Side-chain preferences of an antibody against TusB

The surface that this antibody Fv covers on TusB, a sulfurtransferase complex subunit from Gammaproteobacteria, is made of strands, helices and loops. It offers hydrophobic side chains for packing and exposed backbone groups for hydrogen bonding.

Target sequence: MILHTVNKSPQNPALKTCLRVAAKDSAILLIEDGVYAALEGTELEGLRDHQVYALAPDVKARGILDKLSSQITLVDYAGFVVLTEQYDCVQSWY

Starting antibody: VH: QVQLVQSGAEVKKPGSSVKVSCKASGGNFNDYAIHWVRQAPGQGLEWMGEINPIVDKADYNQRFKGRVTITADESTSTAYMELSSLRSEDTAVYYCARSLLSSPFRRLDIWGQGTLVTVSS VL: DIVMTQTPLSLSVTPGQPASISCRSSQSFGGRFLLRHIHWYLQKPGQSPQLLIYELSNRASGVPDRFSGSGSGTDFTLKISRVEAEDVGVYYCMQSYRNPFTFGQGTKLEIK

Co-folded model of the target and the binder:
């Protein structure tokens, strides 16, 4: 089981590449500028097929409050730590 | 110790609106997601939506078709659920419940006492 | 929507005897990560629901060890090793993986 972390905005191909290879039991965590992929209207193939988390401090810092997609689950930093404990590997996409 | 205390029972006419409050005490309100769940008499539980006060993000069960509005006031640690265009089938006990952002699997670990809303003509 | 189907819908048990409640999902929860989204609640007569089992198999604070949860794929089970009078109420399974969160229909447990 792999936790995929994505820290690049959707203009970067990182998330698209991640979605192409991620297994269905994988989770995707959006951090830093990666949280911009959580905005309503982001149309990437496969995004809705995965559990997608966003780090709440990064969302708040970027002011993308009520524009988030309804399928995105918010976690705080402690919640991120819990996620990493559930997975055998953490794979970063930069 | 964390508690969720809801506003009192209400009797409403069809076509009107109701706004139920849920005040959190103990803990940090910004660490919560507040969920609303209703239970019609003799029926099961139905999730209506949630709000994350830290980012002011509300998500809704689509079956309520814009009739429900969930809001939060950080300064009073209170969440609100407003249901409009009430019908007799909206007669139910309305619960608020909490999940923590530190718990990414979103169990509902604390529940309010429930608010009975009766819709009758 | 993910449909959660409970069986039986009603259970009448002699005190001291075991009880077992099944919950089946319309979508597979394969793997450890997805299974963490399965939770159980107990609603005692006249009370709000309370968390009983979370993330498939963990007992909530204050829940006696006679309660256990397990499952895989689409099939989840709540077991009570020895039913006591205080266990009466309605038991609900729930999934928290997809909006909307959905509950099973409930299983009413009564004492003979």
């Amino acid at each position: 089981m792999i936790l995929h972390t994505v820290n690049k905005s959707p203009q970067n191909p990182a998330l698209k590449t991640c979605l192409r290879v991620a297994a269905k039991d994988s989770a995707i965590l959006l951090i830093e500028d990666g949280v911009y992929a959580a905005l309503e209207g982001t149309e990437l193939e496969g995004l809705r097929d995965h559990q997608v988390y966003a780090l709440a401090p990064d969302v708040k810092a970027r002011g993308i409050l009520d524009k988030l997609s309804s399928q995105i689950t918010l976690v705080d930093y402690a919640g991120f730590v819990v996620l990493t404990e559930q997975y055998d590997c953490v794979q970063s996409w930069y | 110790q964390v508690q969720l205390v809801q506003s009192g029972a209400e009797v409403k006419k069809p076509g009107s609106s109701v706004k139920v409050s849920c005040k959190a005490s103990g803990g940090n309100f910004n660490d919560y997601a507040i969920h609303w769940v209703r239970q019609a008499p003799g029926q099961g539980l139905e999730w209506m939506g949630e709000i994350n006060p830290i980012v002011d993000k509300a998500d809704y069960n689509q079956r309520f078709k814009g009739r429900v509005t969930i809001t939060a006031d950080e300064s009073t640690s209170t969440a609100y659920m407003e249901l409009s265009s009430l019908r007799s089938e909206d007669t139910a006990v309305y619960y608020c419940a909490r999940s923590l952002l530190s718990s990414p699997f979103r169990r509902l670990d604390i529940w309010g006492q429930g608010t009975l809303v009766t819709v009758s003509s | 929507d993910i449909v959660m189907t409970q069986t039986p819908l009603s259970l009448s048990v002699t005190p001291g005897q075991p009880a077992s409640i099944s919950c089946r999902s319309s979508q597979s929860f394969g793997g450890r990560f997805l299974l963490r989204h399965i939770h159980w609640y107990l609603q005692k007569p006249g009370q709000s629901p309370q968390l009983l089992i979370y993330e498939l198999s963990n007992r909530a604070s204050g829940v006696p060890d006679r309660f256990s949860g397990s499952g895989s794929g689409t099939d989840f089970t709540l077991k009570i090793s020895r039913v006591e009078a205080e266990d009466v109420g309605v038991y609900y399974c729930m999934q928290s993986y997809r909006n909307p969160f959905t509950f099973g229909q409930g299983t009413k447990l009564e004492i003979k």

Antibody residues carry H: for the heavy chain or L: for the light chain, and TusB residues have no prefix. Numbering runs sequentially along each chain. All structures and effects on binding here are computed, not measured. Each variant is made from and compared with the reference, the best design so far.

We begin in CDR-H3 with H:Leu101Trp. The leucine lies against Leu74, Val75 and Asp76, and its backbone hydrogen-bonds to that of Asp76. The variant scores below the reference. The tryptophan cannot be placed reliably, so crowding by its large ring is only a guess.

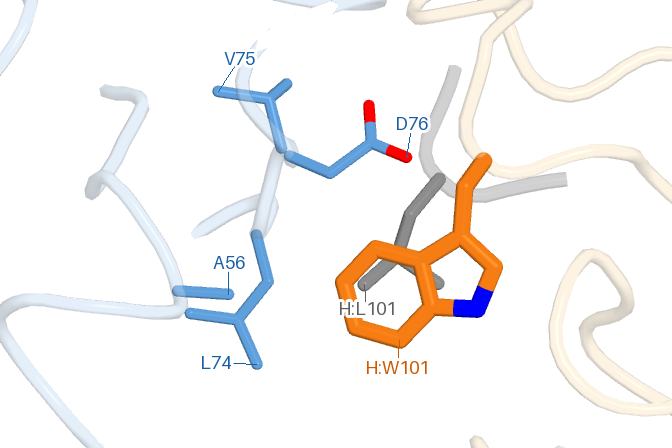
H:Leu101Trp near Leu74, Val75 and Asp76, with the old side chain in gray, the new one in orange and target residues in blue. Throughout, dashed lines are the polar contacts of just the one model drawn; a bond that most other predictions lack is treated as absent in the text.

H:Val55Tyr changes a CDR-H2 valine that touches Val59, Lys60 and Leu65. The modelled interaction gets weaker. Tyrosine trades Val59 for Ala56, while H:Asn52 leaves Leu74 and H:Leu101 loses its Val75 contact and its bond to Asp76. Fitting the ring probably displaces neighboring residues.

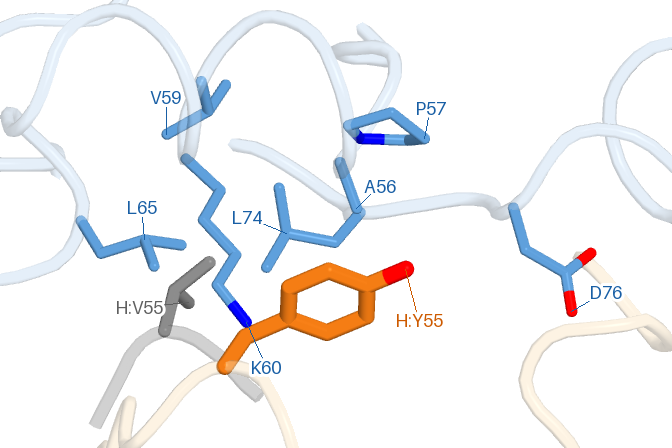
H:Val55Tyr with Ala56, Val59, Lys60 and Leu65.

In CDR-L1, L:His37Leu replaces a histidine that only grazes Gln51 and Tyr53. This variant scores far above the reference and takes its place. Leucine merely brushes Gln51, but H:Lys57 gains a hydrogen bond to the Ser69 backbone and packing against Leu74. Local contacts do not explain so large a gain, which may be indirect.

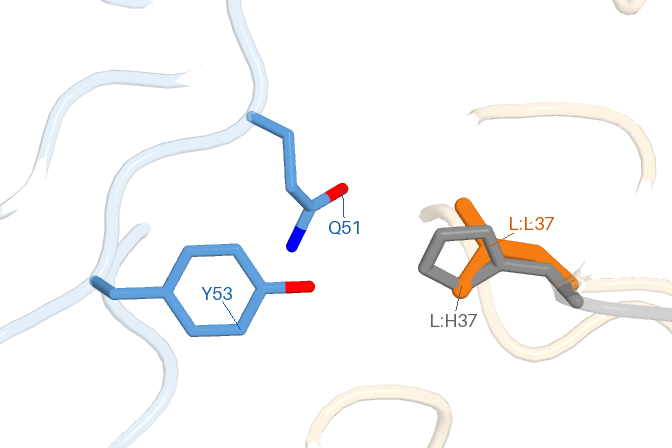
L:His37Leu beside Gln51 and Tyr53.

H:Ser102Ala removes the hydroxyl from a CDR-H3 serine in faint contact with Asp76, Ala78, Gly79 and Val82. The mutation is predicted to destabilize the complex greatly. Alanine makes the same light contacts, leaving the loss unexplained, although the hydroxyl might support the loop's shape.

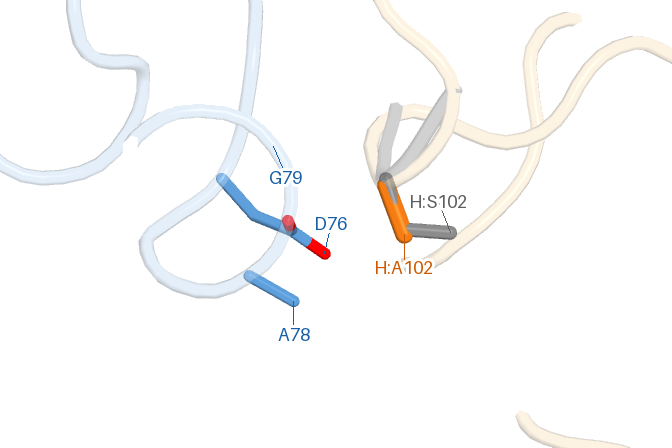
H:Ser102Ala near Asp76, Ala78 and Gly79.

H:Pro104Val alters a CDR-H3 proline nestled among Tyr53, Val75, Gly79, Val82 and Leu83, with its backbone hydrogen-bonded to Tyr53. The variant is expected to be a much weaker binder. Valine keeps all of this except Val75, but H:Ile54 loses Ala56, and H:Val55 loses Val59 and Lys60. Proline's rigid backbone may help seat both heavy-chain loops.

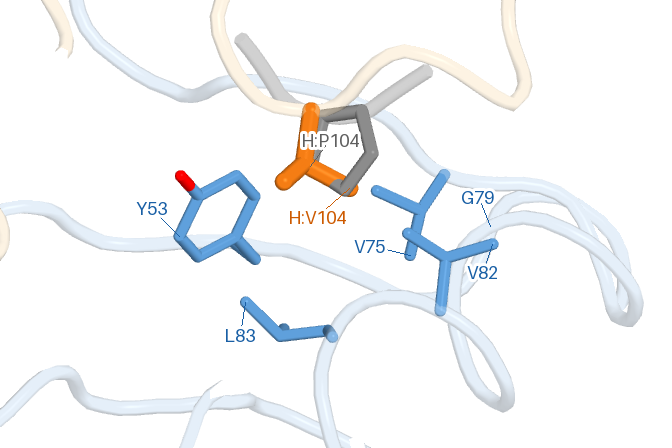
H:Pro104Val among Tyr53, Val75, Val82 and Leu83.

H:Asn52Tyr enlarges a CDR-H2 residue that rests on Leu74. The modelled interaction gets stronger, and the mutation joins L:His37Leu in the reference. Tyrosine keeps the packing and adds a hydrogen bond to the Leu74 backbone. A ring tipped with a hydroxyl seems to suit both the greasy side chain and the polar backbone of this strand residue.

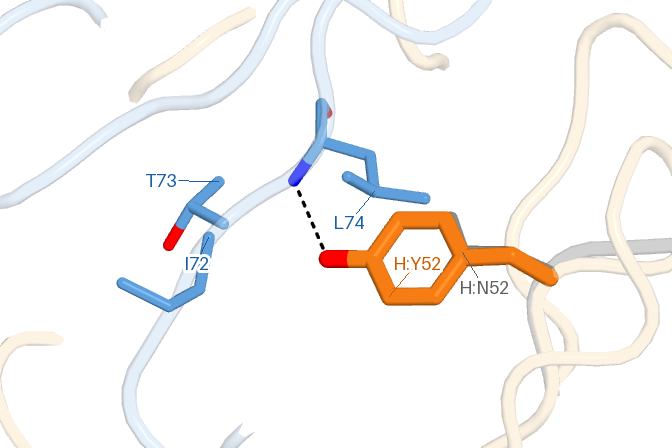
H:Asn52Tyr alongside Ile72, Thr73 and Leu74.

H:Pro104Met puts a flexible chain in place of the proline, which now touches Tyr53, Val82 and Leu83. It scores below the reference. Methionine retains these partners and the bond to Tyr53, yet H:Ile54 leaves Lys60, H:Phe105 leaves Gln86 and L:Phe33 leaves Met1. As with valine, hydrophobicity apparently cannot replace proline's shape.

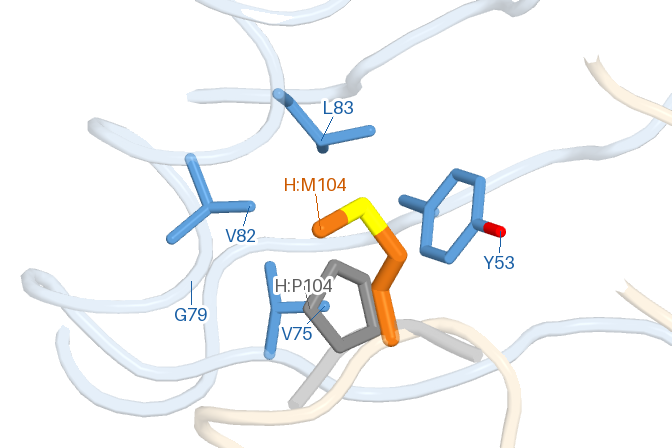
H:Pro104Met with Tyr53, Val82 and Leu83.

H:Leu101Tyr returns to the leucine on Leu74, Val75 and Asp76. The modelled interaction gets far weaker. Tyrosine gives up Leu74 and the backbone bond to Asp76. The hydrogen bonds from H:Tyr52 to Leu74 and H:Lys57 to Ser69 also go, as does H:Ile54's contact with Ala56. Together with the tryptophan result, this suggests too little room for an aromatic ring.

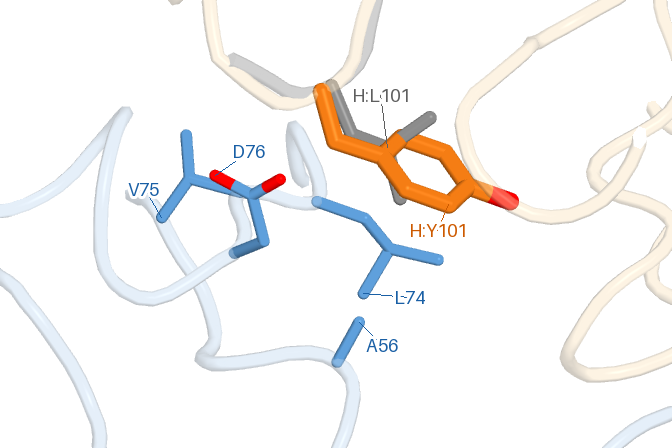
H:Leu101Tyr with Ala56, Leu74, Val75 and Asp76.

H:Val55Ile adds one carbon to the valine, currently against Val59 and Lys60. The variant is expected to be a weaker binder. Isoleucine keeps both and reaches Leu65 and Leu74, but H:Lys57 loses its Leu74 contact and its bond to the Ile72 backbone. The extra packing seems to come at a neighbor's expense.

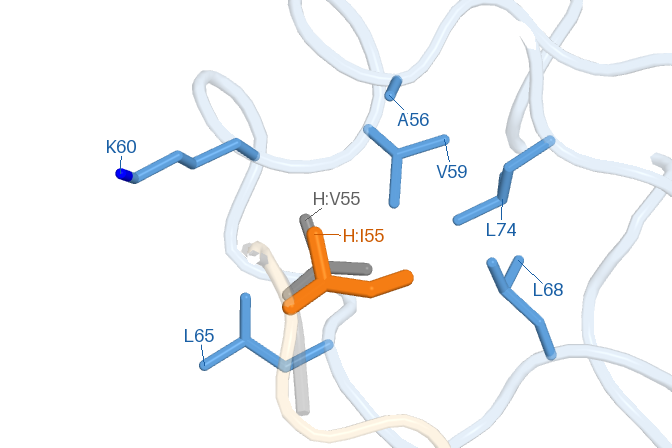
H:Val55Ile among Val59, Lys60, Leu65 and Leu74.

H:Asp59His exchanges a CDR-H2 aspartate that leans on Ser70. It scores about level with the reference, which stays unchanged. Histidine touches Ser69 and Ser70 and bonds to the Ser69 backbone. Meanwhile H:Lys57 leaves Leu74 and moves its hydrogen bonds from the backbone of Ser69 and Ile72 to that of Ile64, Leu65 and Asp66. Gains and losses plausibly cancel.

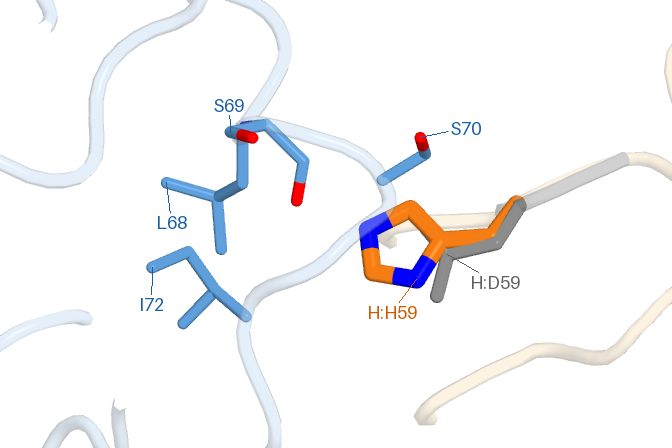
H:Asp59His near Leu68, Ser69, Ser70 and Ile72.

Next door, H:Ala58Ser adds a hydroxyl to a residue whose backbone bonds to Lys67. Predicted binding is essentially unchanged, and alanine stays. Serine only skims Lys67, and H:Tyr52 loses its hydrogen bond to Leu74. The contacts do not show why these losses are tolerated.

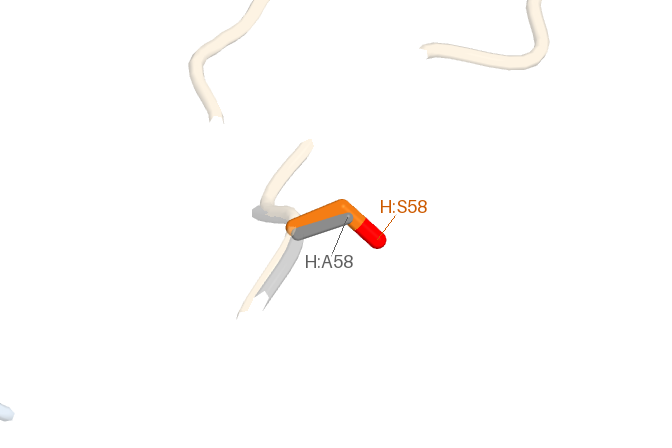
H:Ala58Ser, with no target residue close enough to draw.

H:Val55Pro places a cyclic residue where valine meets Val59 and Lys60. The variant scores far below the reference. Proline touches Leu65 instead, H:Ile54 loses Ala56, and H:Lys57 lets go of Ile72 and Leu74. Its constrained backbone probably distorts CDR-H2.

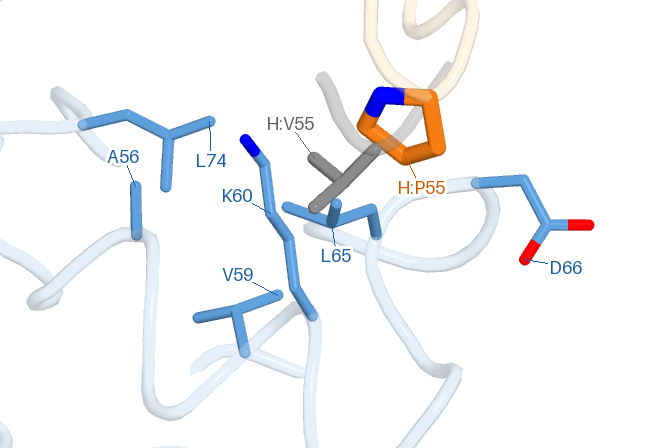
H:Val55Pro with Val59, Lys60 and Leu65.

H:Asp59Ser shortens and neutralizes the aspartate beside Ser70. This is predicted to destabilize the complex. Serine still touches Ser70, but H:Ile54 loses Lys60, and H:Lys57 loses Ile72 and Leu74. Since histidine is tolerated, charge alone is an unlikely cause. Serine may simply offer nothing to offset the losses.

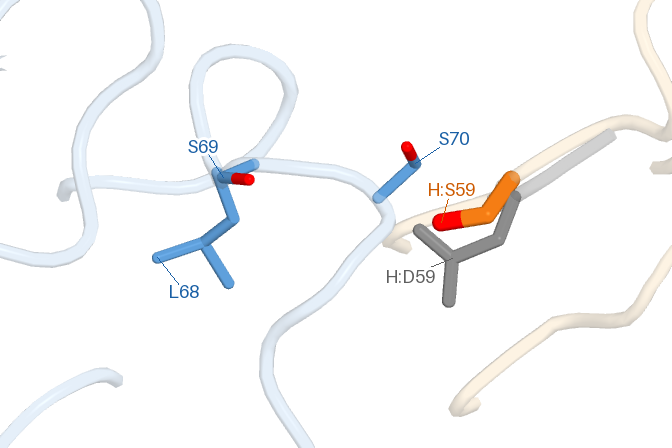
H:Asp59Ser beside Leu68, Ser69 and Ser70.

In CDR-L3, L:Tyr97Arg puts a positive charge where tyrosine lies against Gln51. The modelled interaction holds about steady, and the mutation is not kept. Arginine bonds to Gln51 through its backbone, while L:Leu34 and L:Leu37 close against that glutamine, perhaps making up for the ring.

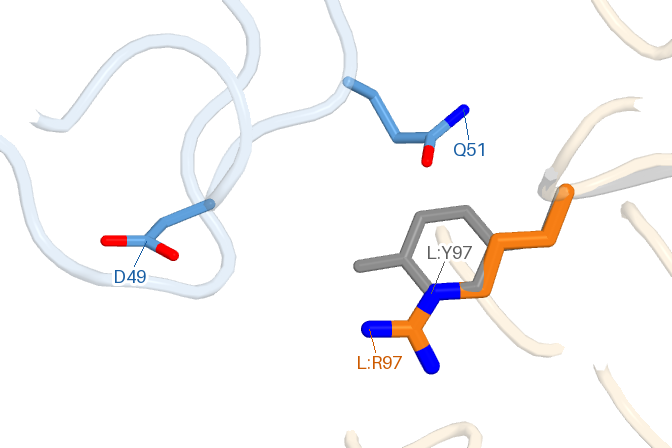
L:Tyr97Arg near Asp49 and Gln51.

L:Tyr97His swaps the same tyrosine on Gln51 for a smaller ring. The variant scores about the same as the reference, so tyrosine remains. Histidine hydrogen-bonds to Gln51, suggesting that polar contact and packing serve similarly here.

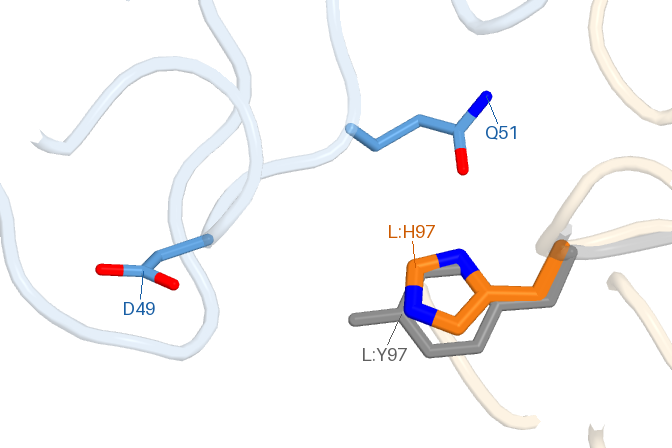
L:Tyr97His near Asp49 and Gln51.

H:Val55Phe brings a nonpolar ring to the valine's place on Val59 and Lys60. It is expected to be a far weaker binder. Phenylalanine shifts to Ala56, Leu65 and Leu74, while H:Ile54 loses Ala56 and H:Lys57 loses Ile72 and Leu74. Like the other enlargements here, it appears to displace its neighbors.

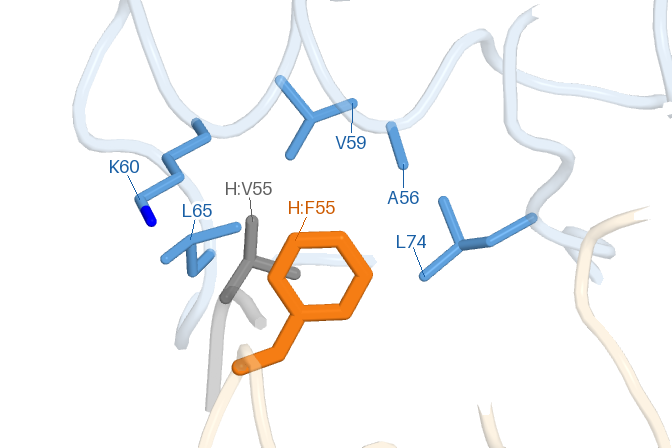
H:Val55Phe among Ala56, Val59, Lys60, Leu65 and Leu74.

L:Phe33Pro replaces a CDR-L1 ring that contacts Met1, Tyr53, Gln86 and Tyr87. The mutation is predicted to stabilize the complex and enters the reference. Proline keeps only Met1 and Tyr87, and both the H:Pro104 bond to Tyr53 and the L:Arg32 salt bridge with Asp88 disappear. In exchange, the L:Gly31 backbone bonds to Asp25, and L:Leu34 and L:Leu37 settle against Gln51. Proline may favor a loop shape that fits better overall.

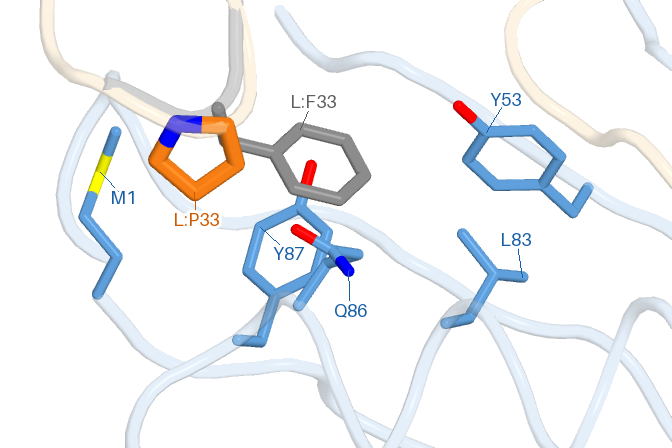
L:Phe33Pro with Met1, Tyr53, Gln86 and Tyr87.

The best design is L:His37Leu/H:Asn52Tyr/L:Phe33Pro. It scores far above the start, and its interface is predicted with confidence.

Final antibody: VH: QVQLVQSGAEVKKPGSSVKVSCKASGGNFNDYAIHWVRQAPGQGLEWMGEIYPIVDKADYNQRFKGRVTITADESTSTAYMELSSLRSEDTAVYYCARSLLSSPFRRLDIWGQGTLVTVSS VL: DIVMTQTPLSLSVTPGQPASISCRSSQSFGGRPLLRLIHWYLQKPGQSPQLLIYELSNRASGVPDRFSGSGSGTDFTLKISRVEAEDVGVYYCMQSYRNPFTFGQGTKLEIK

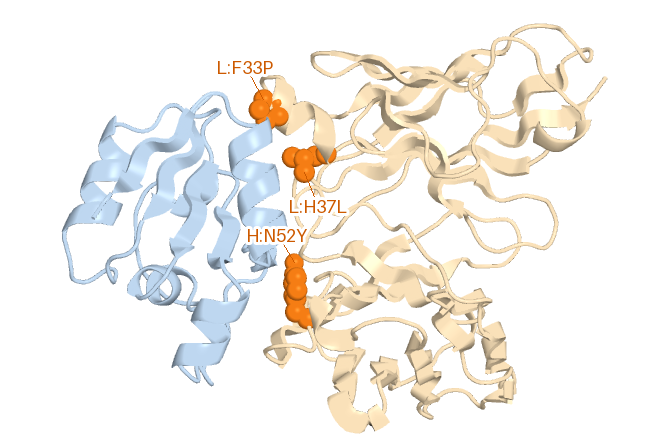
The final complex, with TusB in pale blue, the antibody in pale orange and side chains that differ from the start as orange spheres.

The predictions favor a binder that combines snug packing with hydrogen bonds to the TusB backbone. In CDR-H3, that means the aliphatic H:Leu101 along Leu74 to Asp76, the small polar H:Ser102 beside it, and the rigid H:Pro104 against Tyr53, Val82 and Leu83. In CDR-H2, it means the ring and hydroxyl of H:Tyr52 at Leu74 and a compact H:Val55 on Val59 and Lys60, leaving H:Lys57 room to reach the target backbone. In CDR-L1, L:Pro33 and L:Leu37 are preferred, apparently for effects beyond their own contacts.

The substitutions tried at H:Ala58 and L:Tyr97 are tolerated, as is histidine at H:Asp59. The predictions argue against aromatic rings at H:Leu101, larger residues or proline at H:Val55, valine or methionine at H:Pro104, and trimming H:Ser102 to alanine or H:Asp59 to serine. On this surface, they tend to favor side chains that let their neighbors keep or improve their contacts.